# Mutating a minibinder against the KHA domain of rice AKT2

The target is the KHA domain of potassium channel AKT2 from Oryza sativa subsp. japonica.

Target sequence: RVSIYRGHPFVRNRSSEAGKLINLPGTMEEFRIIIEEKLKVDARKTLIMNDEGAEIDSIDVIRDNDKLFIVTEEHMTAVASMDSVSGS

Starting binder: SEEEEVERVLKEAENFENISSVRALLHAMNKLANLLHRSRDPGIRRRAREAINRLLAIYRERLEQQ

Backbone model:
Amino acid sequence: RVSIYRGHPFVRNRSSEAGKLINLPGTMEEFRIIIEEKLKVDARKTLIMNDEGAEIDSIDVIRDNDKLFIVTEEHMTAVASMDSVSGS
Amino acid sequence: SEEEEVERVLKEAENFENISSVRALLHAMNKLANLLHRSRDPGIRRRAREAINRLLAIYRERLEQQ
Repeated sequence: RVSIYRGHPFVRNRSSEAGKLINLPGTMEEFRIIIEEKLKVDARKTLIMNDEGAEIDSIDVIRDNDKLFIVTEEHMTAVASMDSVSGS
Repeated sequence: SEEEEVERVLKEAENFENISSVRALLHAMNKLANLLHRSRDPGIRRRAREAINRLLAIYRERLEQQ
């Protein structure tokens, strides 16, 4: 099982902590369908990446209990506007 | 160098006639996001941030033309 999240892993996000647990399907095509259903996004307009910002394009590299981040154009806006001084 | 990487990504994005995929623009933005996240040079961070914003503008323009 894996957790999927809306948002870029580099952005501190108040609501991204509420990820969704899913059973990992056998193909990326099935995974994109699950992403669309669970996160209400157009999977063709997303990147899938790990918590280090590395893009994932194969189901075979995903391991049990991985955190996967589903990133859209809107999340790139958040990355570009992020100010690092706001952290404690 | 990190400065050369920012310029390279921007030049590739400006020549996106060969790249019609929205995902390709997101990928270019993510290369800059990784640079922004890892660089300790304020000048490079600013340039990367500005580059992401320029790519976002291209992305949005192309969506409006579709």

All structures and binding effects here come from computer modelling rather than measurement.

## E14A/R23L/D41S/I44L

What if binder R23, hydrogen-bonded to the backbone of target A43, R44 and T46, becomes leucine, alongside three mutations away from the interface?

The mutant scores below the starting design. L23 rests against target K45, but its side chain cannot form hydrogen bonds, which probably contributes.

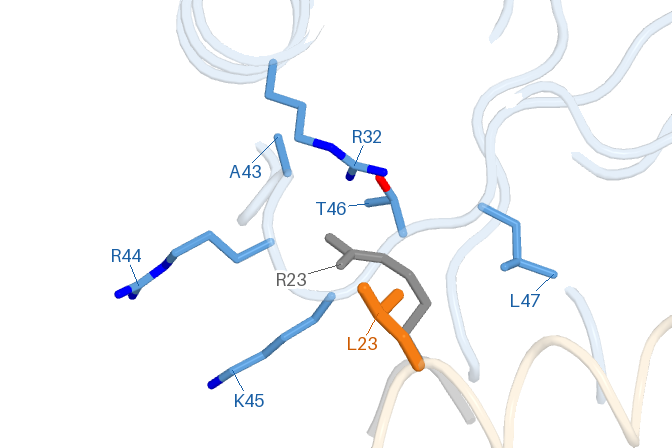
R23L is shown near target A43 through L47, with the old side chain gray, the new one orange and target residues blue. Throughout, dashed lines are the polar contacts of just the one model drawn; a bond that most other predictions lack is treated as absent in the text.

## I52H

Can histidine stand in for binder I52, which touches target A80?

Computed binding goes down. H52 reaches target M76 as well as A80, but a polar ring may suit this greasy patch poorly.

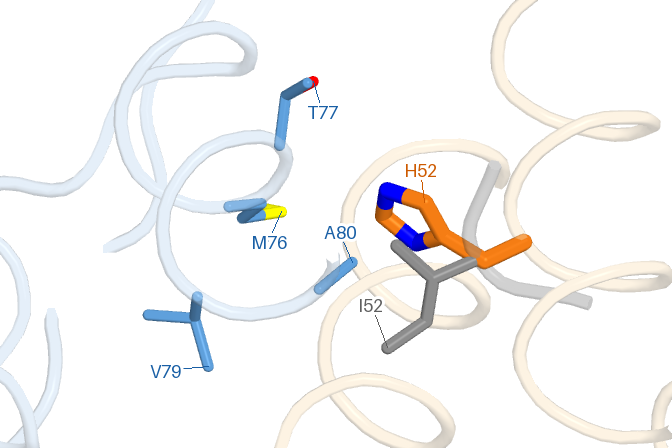
I52H appears beside target M76, T77, V79 and A80.

## K11R/V22S/I52M/L63E

Binder V22 touches target K45, binder L63 grazes it, and binder K11 has no partner. What happens when all three change and I52 becomes methionine?

This mutant scores far above the start and becomes the current lead. E63 forms a salt bridge with target K45, S22 loses contact, and M52 settles against target M76. The charge pair and flexible hydrophobic side chain are plausible contributors, though neither is tested alone.

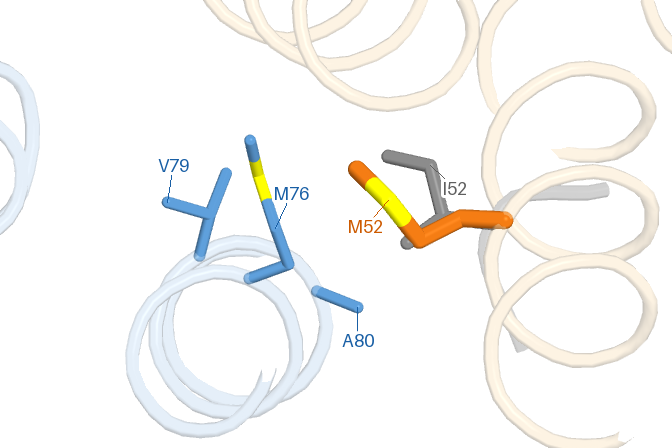
I52M is drawn with target M76, V79 and A80.

## H27R/M29Q/N34Y/L56I

Binder H27 and N34 hydrogen-bond to target E55 and G53, respectively, while binder M29 and L56 both touch target M76. How does replacing all four fare?

It scores below the current lead. R27 gains a salt bridge to target E55 and Q29 keeps its contact, but Y34 loses the backbone bond and I56 only skims the target. Those losses may outweigh the gain.

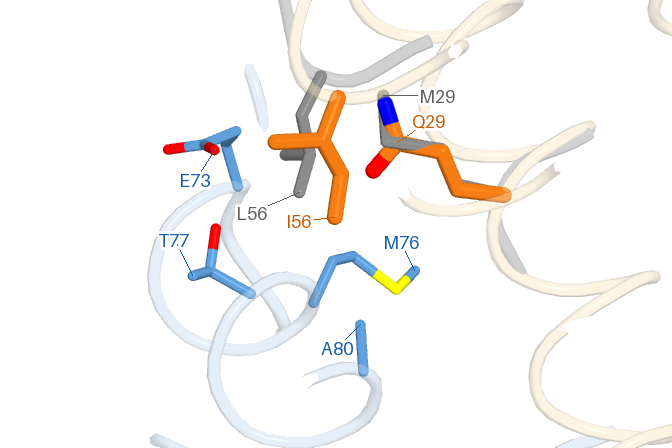
L56I and M29Q are shown with target E73, M76, T77 and A80.

## H27N/A33T/N34L/L56S

What about other replacements for binder H27, N34 and L56, plus threonine for A33, which grazes target H8, F10 and V79?

Together they are expected to hurt. T33 meets target M76 and V79, and S56 hydrogen-bonds to target E73. However, the bonds from binder positions 27 and 34 disappear along with leucine's bulk at 56, probably a poor trade.

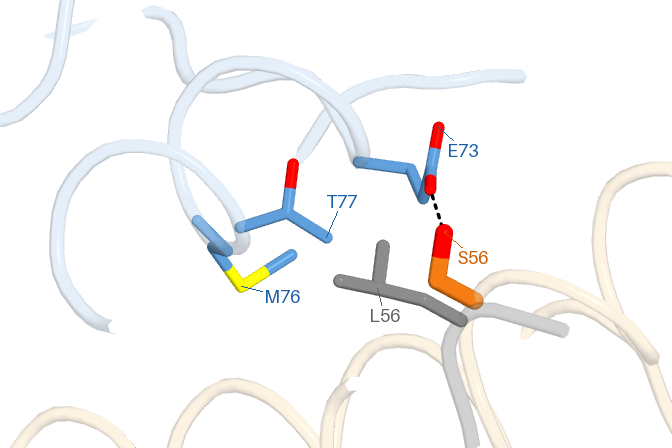
L56S appears with target E73, M76 and T77.

## H27R

What does arginine do alone in place of binder H27, the hydrogen-bond partner of target E55?

Computed binding goes up slightly, and H27R joins the current lead. R27 lies along target L47 and forms a salt bridge with target E55, likely because arginine is longer and more reliably charged than histidine. The earlier H27R combination therefore seems to have suffered from its other mutations.

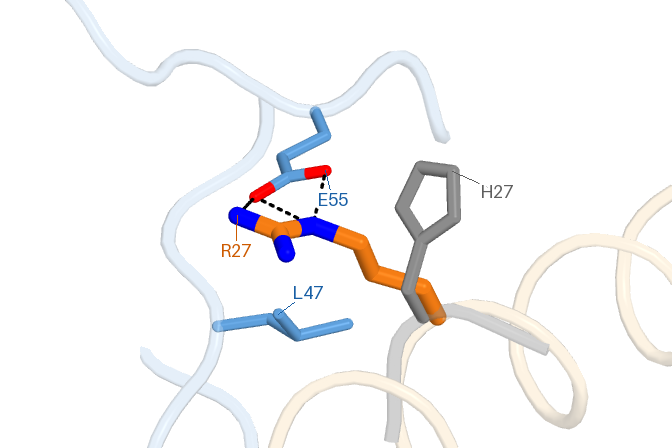
H27R is shown beside target L47 and E55.

## N30L/R38V/L56T/R60Y

Binder N30 hydrogen-bonds to target H8 and G53, binder R38 to target E52, and binder L56 and R60 engage target E73 and T77. What follows from changing them together?

Computed binding drops sharply, and the model cannot place the binder reliably. Removing so many polar links is a likely cause.

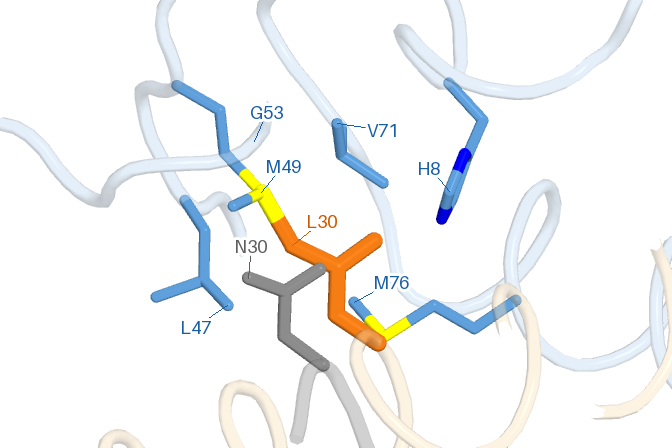
N30L is drawn among target H8, M49, G53 and M76.

## N53K

Binder N53 only brushes target A80, so what does lysine do there?

The mutant scores about level with the current lead and is not kept. K53 remains just as peripheral, which may explain the indifference.

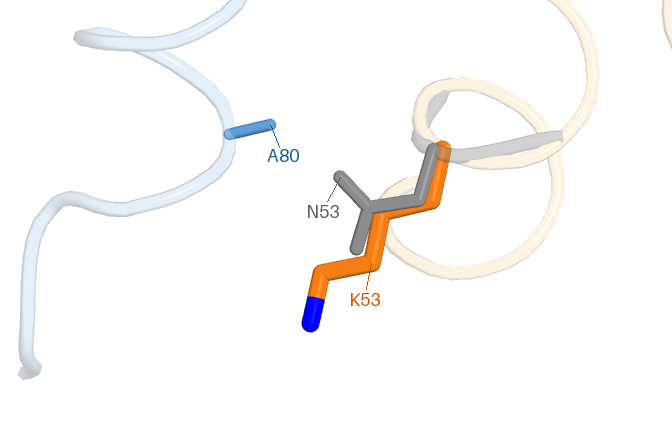
N53K appears near target A80.

## E3R/L10F/R23Q/N34H

Binder R23 bonds to the target T46 backbone but sits near positively charged target R32, while binder N34 engages target F10 and G53. What if both change, along with the noncontacting binder E3 and L10?

The mutant scores above the current lead, and all four mutations carry forward. Q23 keeps its backbone bond without the like-charge pairing, and H34 keeps its own while fitting closer to target G53. Either may help, but their effects are not separated.

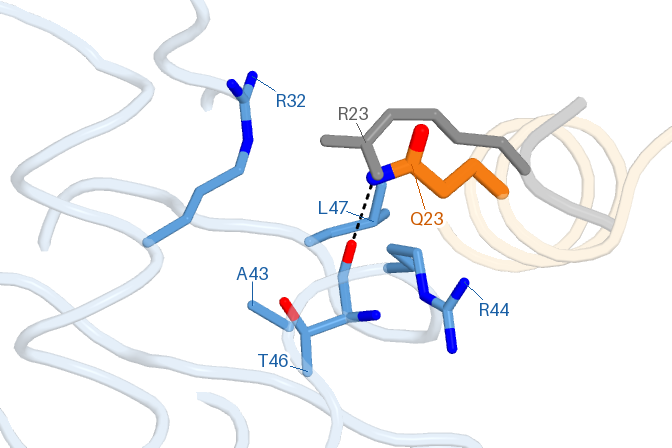
R23Q is shown with target R32, R44 and T46.

## A33F/M52I/N53M/L56T

Binder A33 touches target F10, while binder M52, L56 and, faintly, N53 meet the target helix spanning E73 to A80. How does reshaping these side chains turn out?

Computed binding goes down. F33 spreads across target H8, F10, V11, M76 and V79, and M53 reaches target T77 and S81. Yet I52 and T56 both lose target M76, perhaps because these short, branched side chains fit it less well.

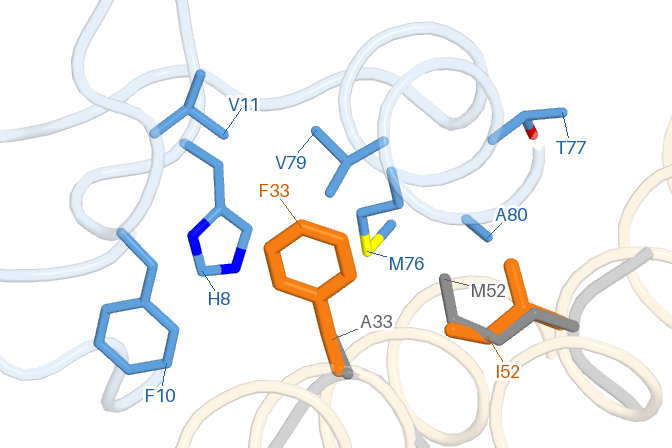
A33F and M52I appear with target H8, F10, M76, V79 and A80.

## N30R/L35I/E50A/N53E

Suppose arginine replaces binder N30, which links target H8 and G53, while three positions with little or no contact also change. What results?

The combination is expected to hurt. R30 reaches target L47 and E55 but gives up target H8, and binder H34 loses its backbone bond. Arginine may be too long for this site.

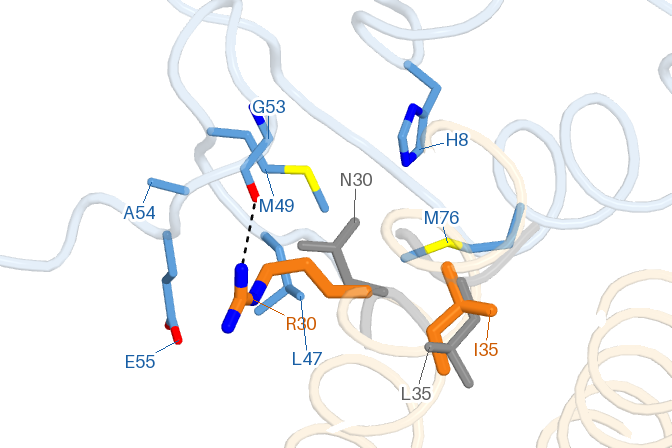
N30R and L35I are drawn with target H8, L47, M49, G53 and E55.

## Q23L/N30R/M52L/N53L

How does N30R fare with leucines replacing binder Q23, bonded to target T46, and binder M52 and N53, both near target A80?

This mutant scores below the current lead. R30 again lacks the bond to target H8, L23 loses its backbone bond, and L52 and L53 touch only target A80. A new salt bridge between binder R49 and target D83 apparently cannot compensate.

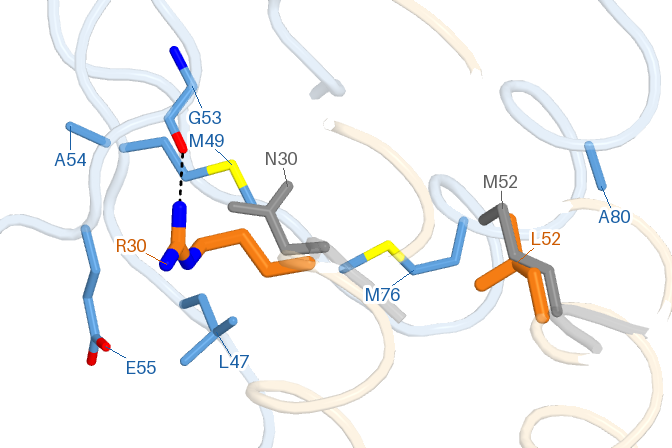
N30R and M52L are shown with target M49, E55, M76 and A80.

## L26Y/R27W/R49Y/M52L

Binder L26 nestles against target T46, L47 and E73, binder R27 pairs with target E55, and binder R49 and M52 touch target A80. What do three aromatics and a leucine do here?

The mutant scores far below the current lead, with no dependable predicted arrangement. Crowding by the rings and loss of the salt bridge are possible reasons.

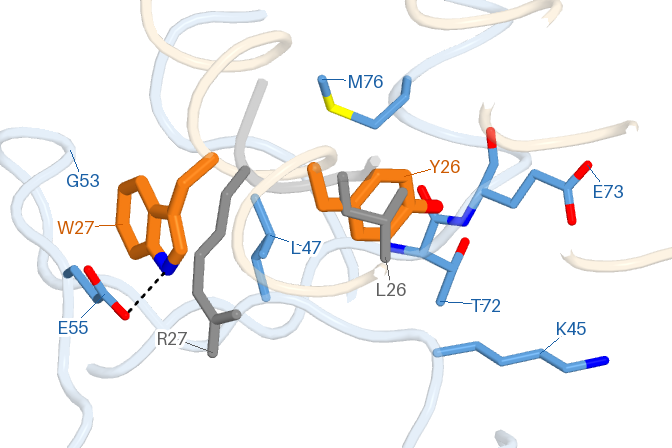
L26Y and R27W appear among target K45, L47, E55 and E73.

## N30L/H37I/R45N/N53V

What if leucine replaces the hydrogen-bonding binder N30, isoleucine replaces H37 beside target F10, and the peripheral binder R45 and N53 change too?

Computed binding falls steeply, leaving the contacts too uncertain to read. Both mutants containing N30L behave this way, suggesting that asparagine's bonds matter, although neither isolates it.

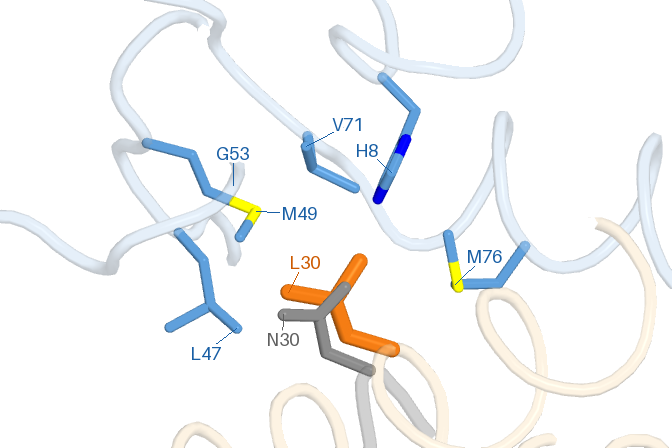
N30L is shown near target H8, M49, G53 and M76.

## Q23Y/H34D/M52A/R60N

Binder Q23 and H34 bond to the target backbone, binder M52 covers target M76, V79 and A80, and binder R60 pairs with target E73. How are substitutions at all four received?

They are expected to hurt greatly, and the model finds no convincing placement. Trimming M52 and removing R60's charge could both contribute.

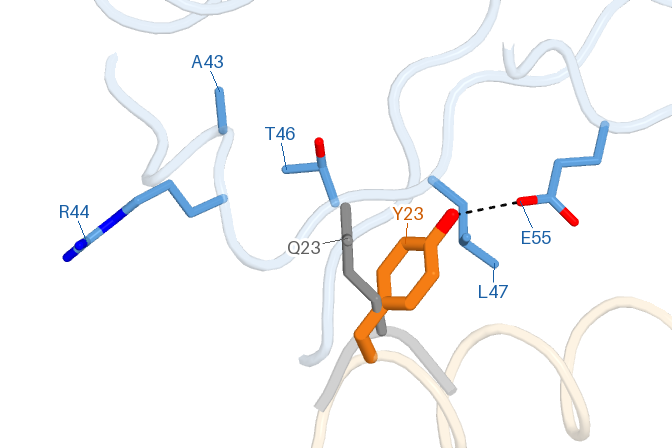
Q23Y is drawn with target R44, T46, L47 and E55.

## V9I/Q23L/N30R/M52L

Binder Q23, N30 and M52 contact target T46, H8 and M76, respectively. What happens when Q23L/N30R/M52L returns with a mutation at the noncontacting binder V9?

Computed binding goes down slightly. All three of those contacts vanish, a probable cost, while R30 reaches target E55. The contacts do not explain why the drop is milder than with N53L.

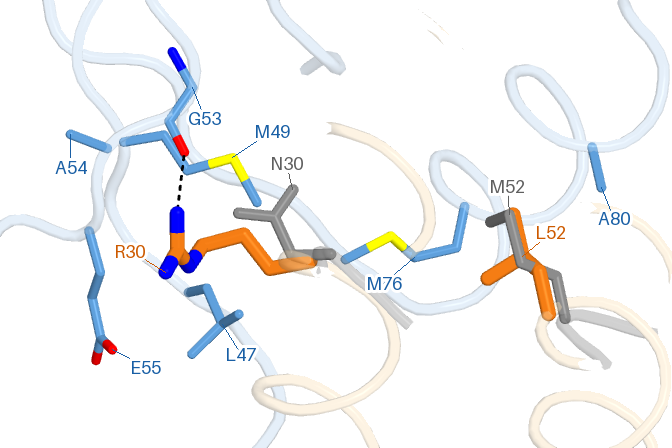
N30R and M52L appear beside target M49, E55, M76 and A80.

## E17D

Does shortening binder E17, a loop residue without lasting target contact, matter?

Computed binding is essentially unchanged, so the current lead stays. D17 keeps the charge and also makes no contact. A salt bridge appears between binder R45 and target D83 without evident benefit.

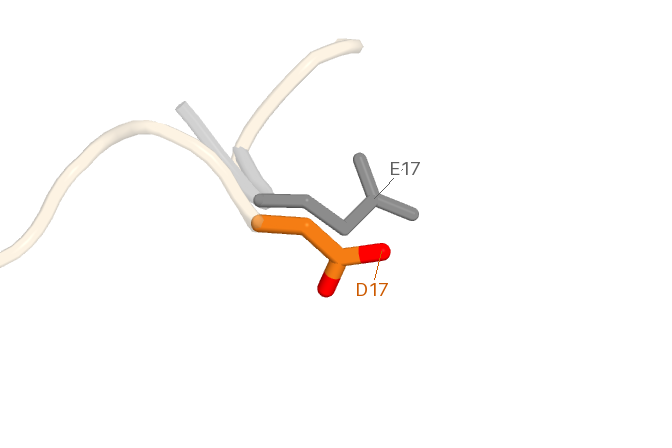
E17D is shown with no target residue close enough to draw.

## The final design and what the target wants

The best design combines K11R/V22S/I52M/L63E, H27R and E3R/L10F/R23Q/N34H. It scores far above the start, with a confidently predicted interface.

Final binder: SEREEVERVFREAENFENISSSQALLRAMNKLAHLLHRSRDPGIRRRAREAMNRLLAIYREREEQQ

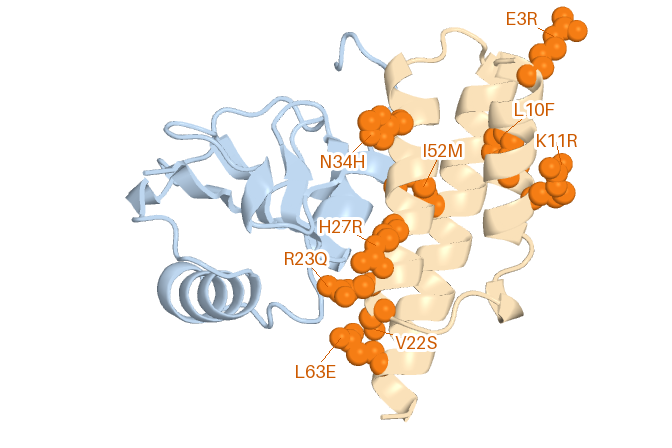
The whole complex shows the target in pale blue and the binder in pale orange, with changed side chains as orange spheres.

The predictions favor a hydrophobic patch on the binder's second and third helices: L26 against target L47, and M29, L36, M52 and L56 around target M76, V79 and A80. Methionine at 52 and leucine at 56 appear to fit best.

They also favor complementary charges, with binder R27, R60 and E63 facing target E55, E73 and K45, respectively. Neutral hydrogen-bonding side chains complete the surface: binder Q23 to the target T46 backbone, binder N30 to target H8 and G53, and binder H34 to target G53.

The predictions argue against histidine at binder position 52. Less certainly, since these mutations come only in groups, they disfavor leucine at 23, leucine or arginine at 30, large aromatics at 26 and 27, and isoleucine or small polar residues at 56. Extra contacts seem worth little when they cost established hydrogen bonds or coverage of target M76.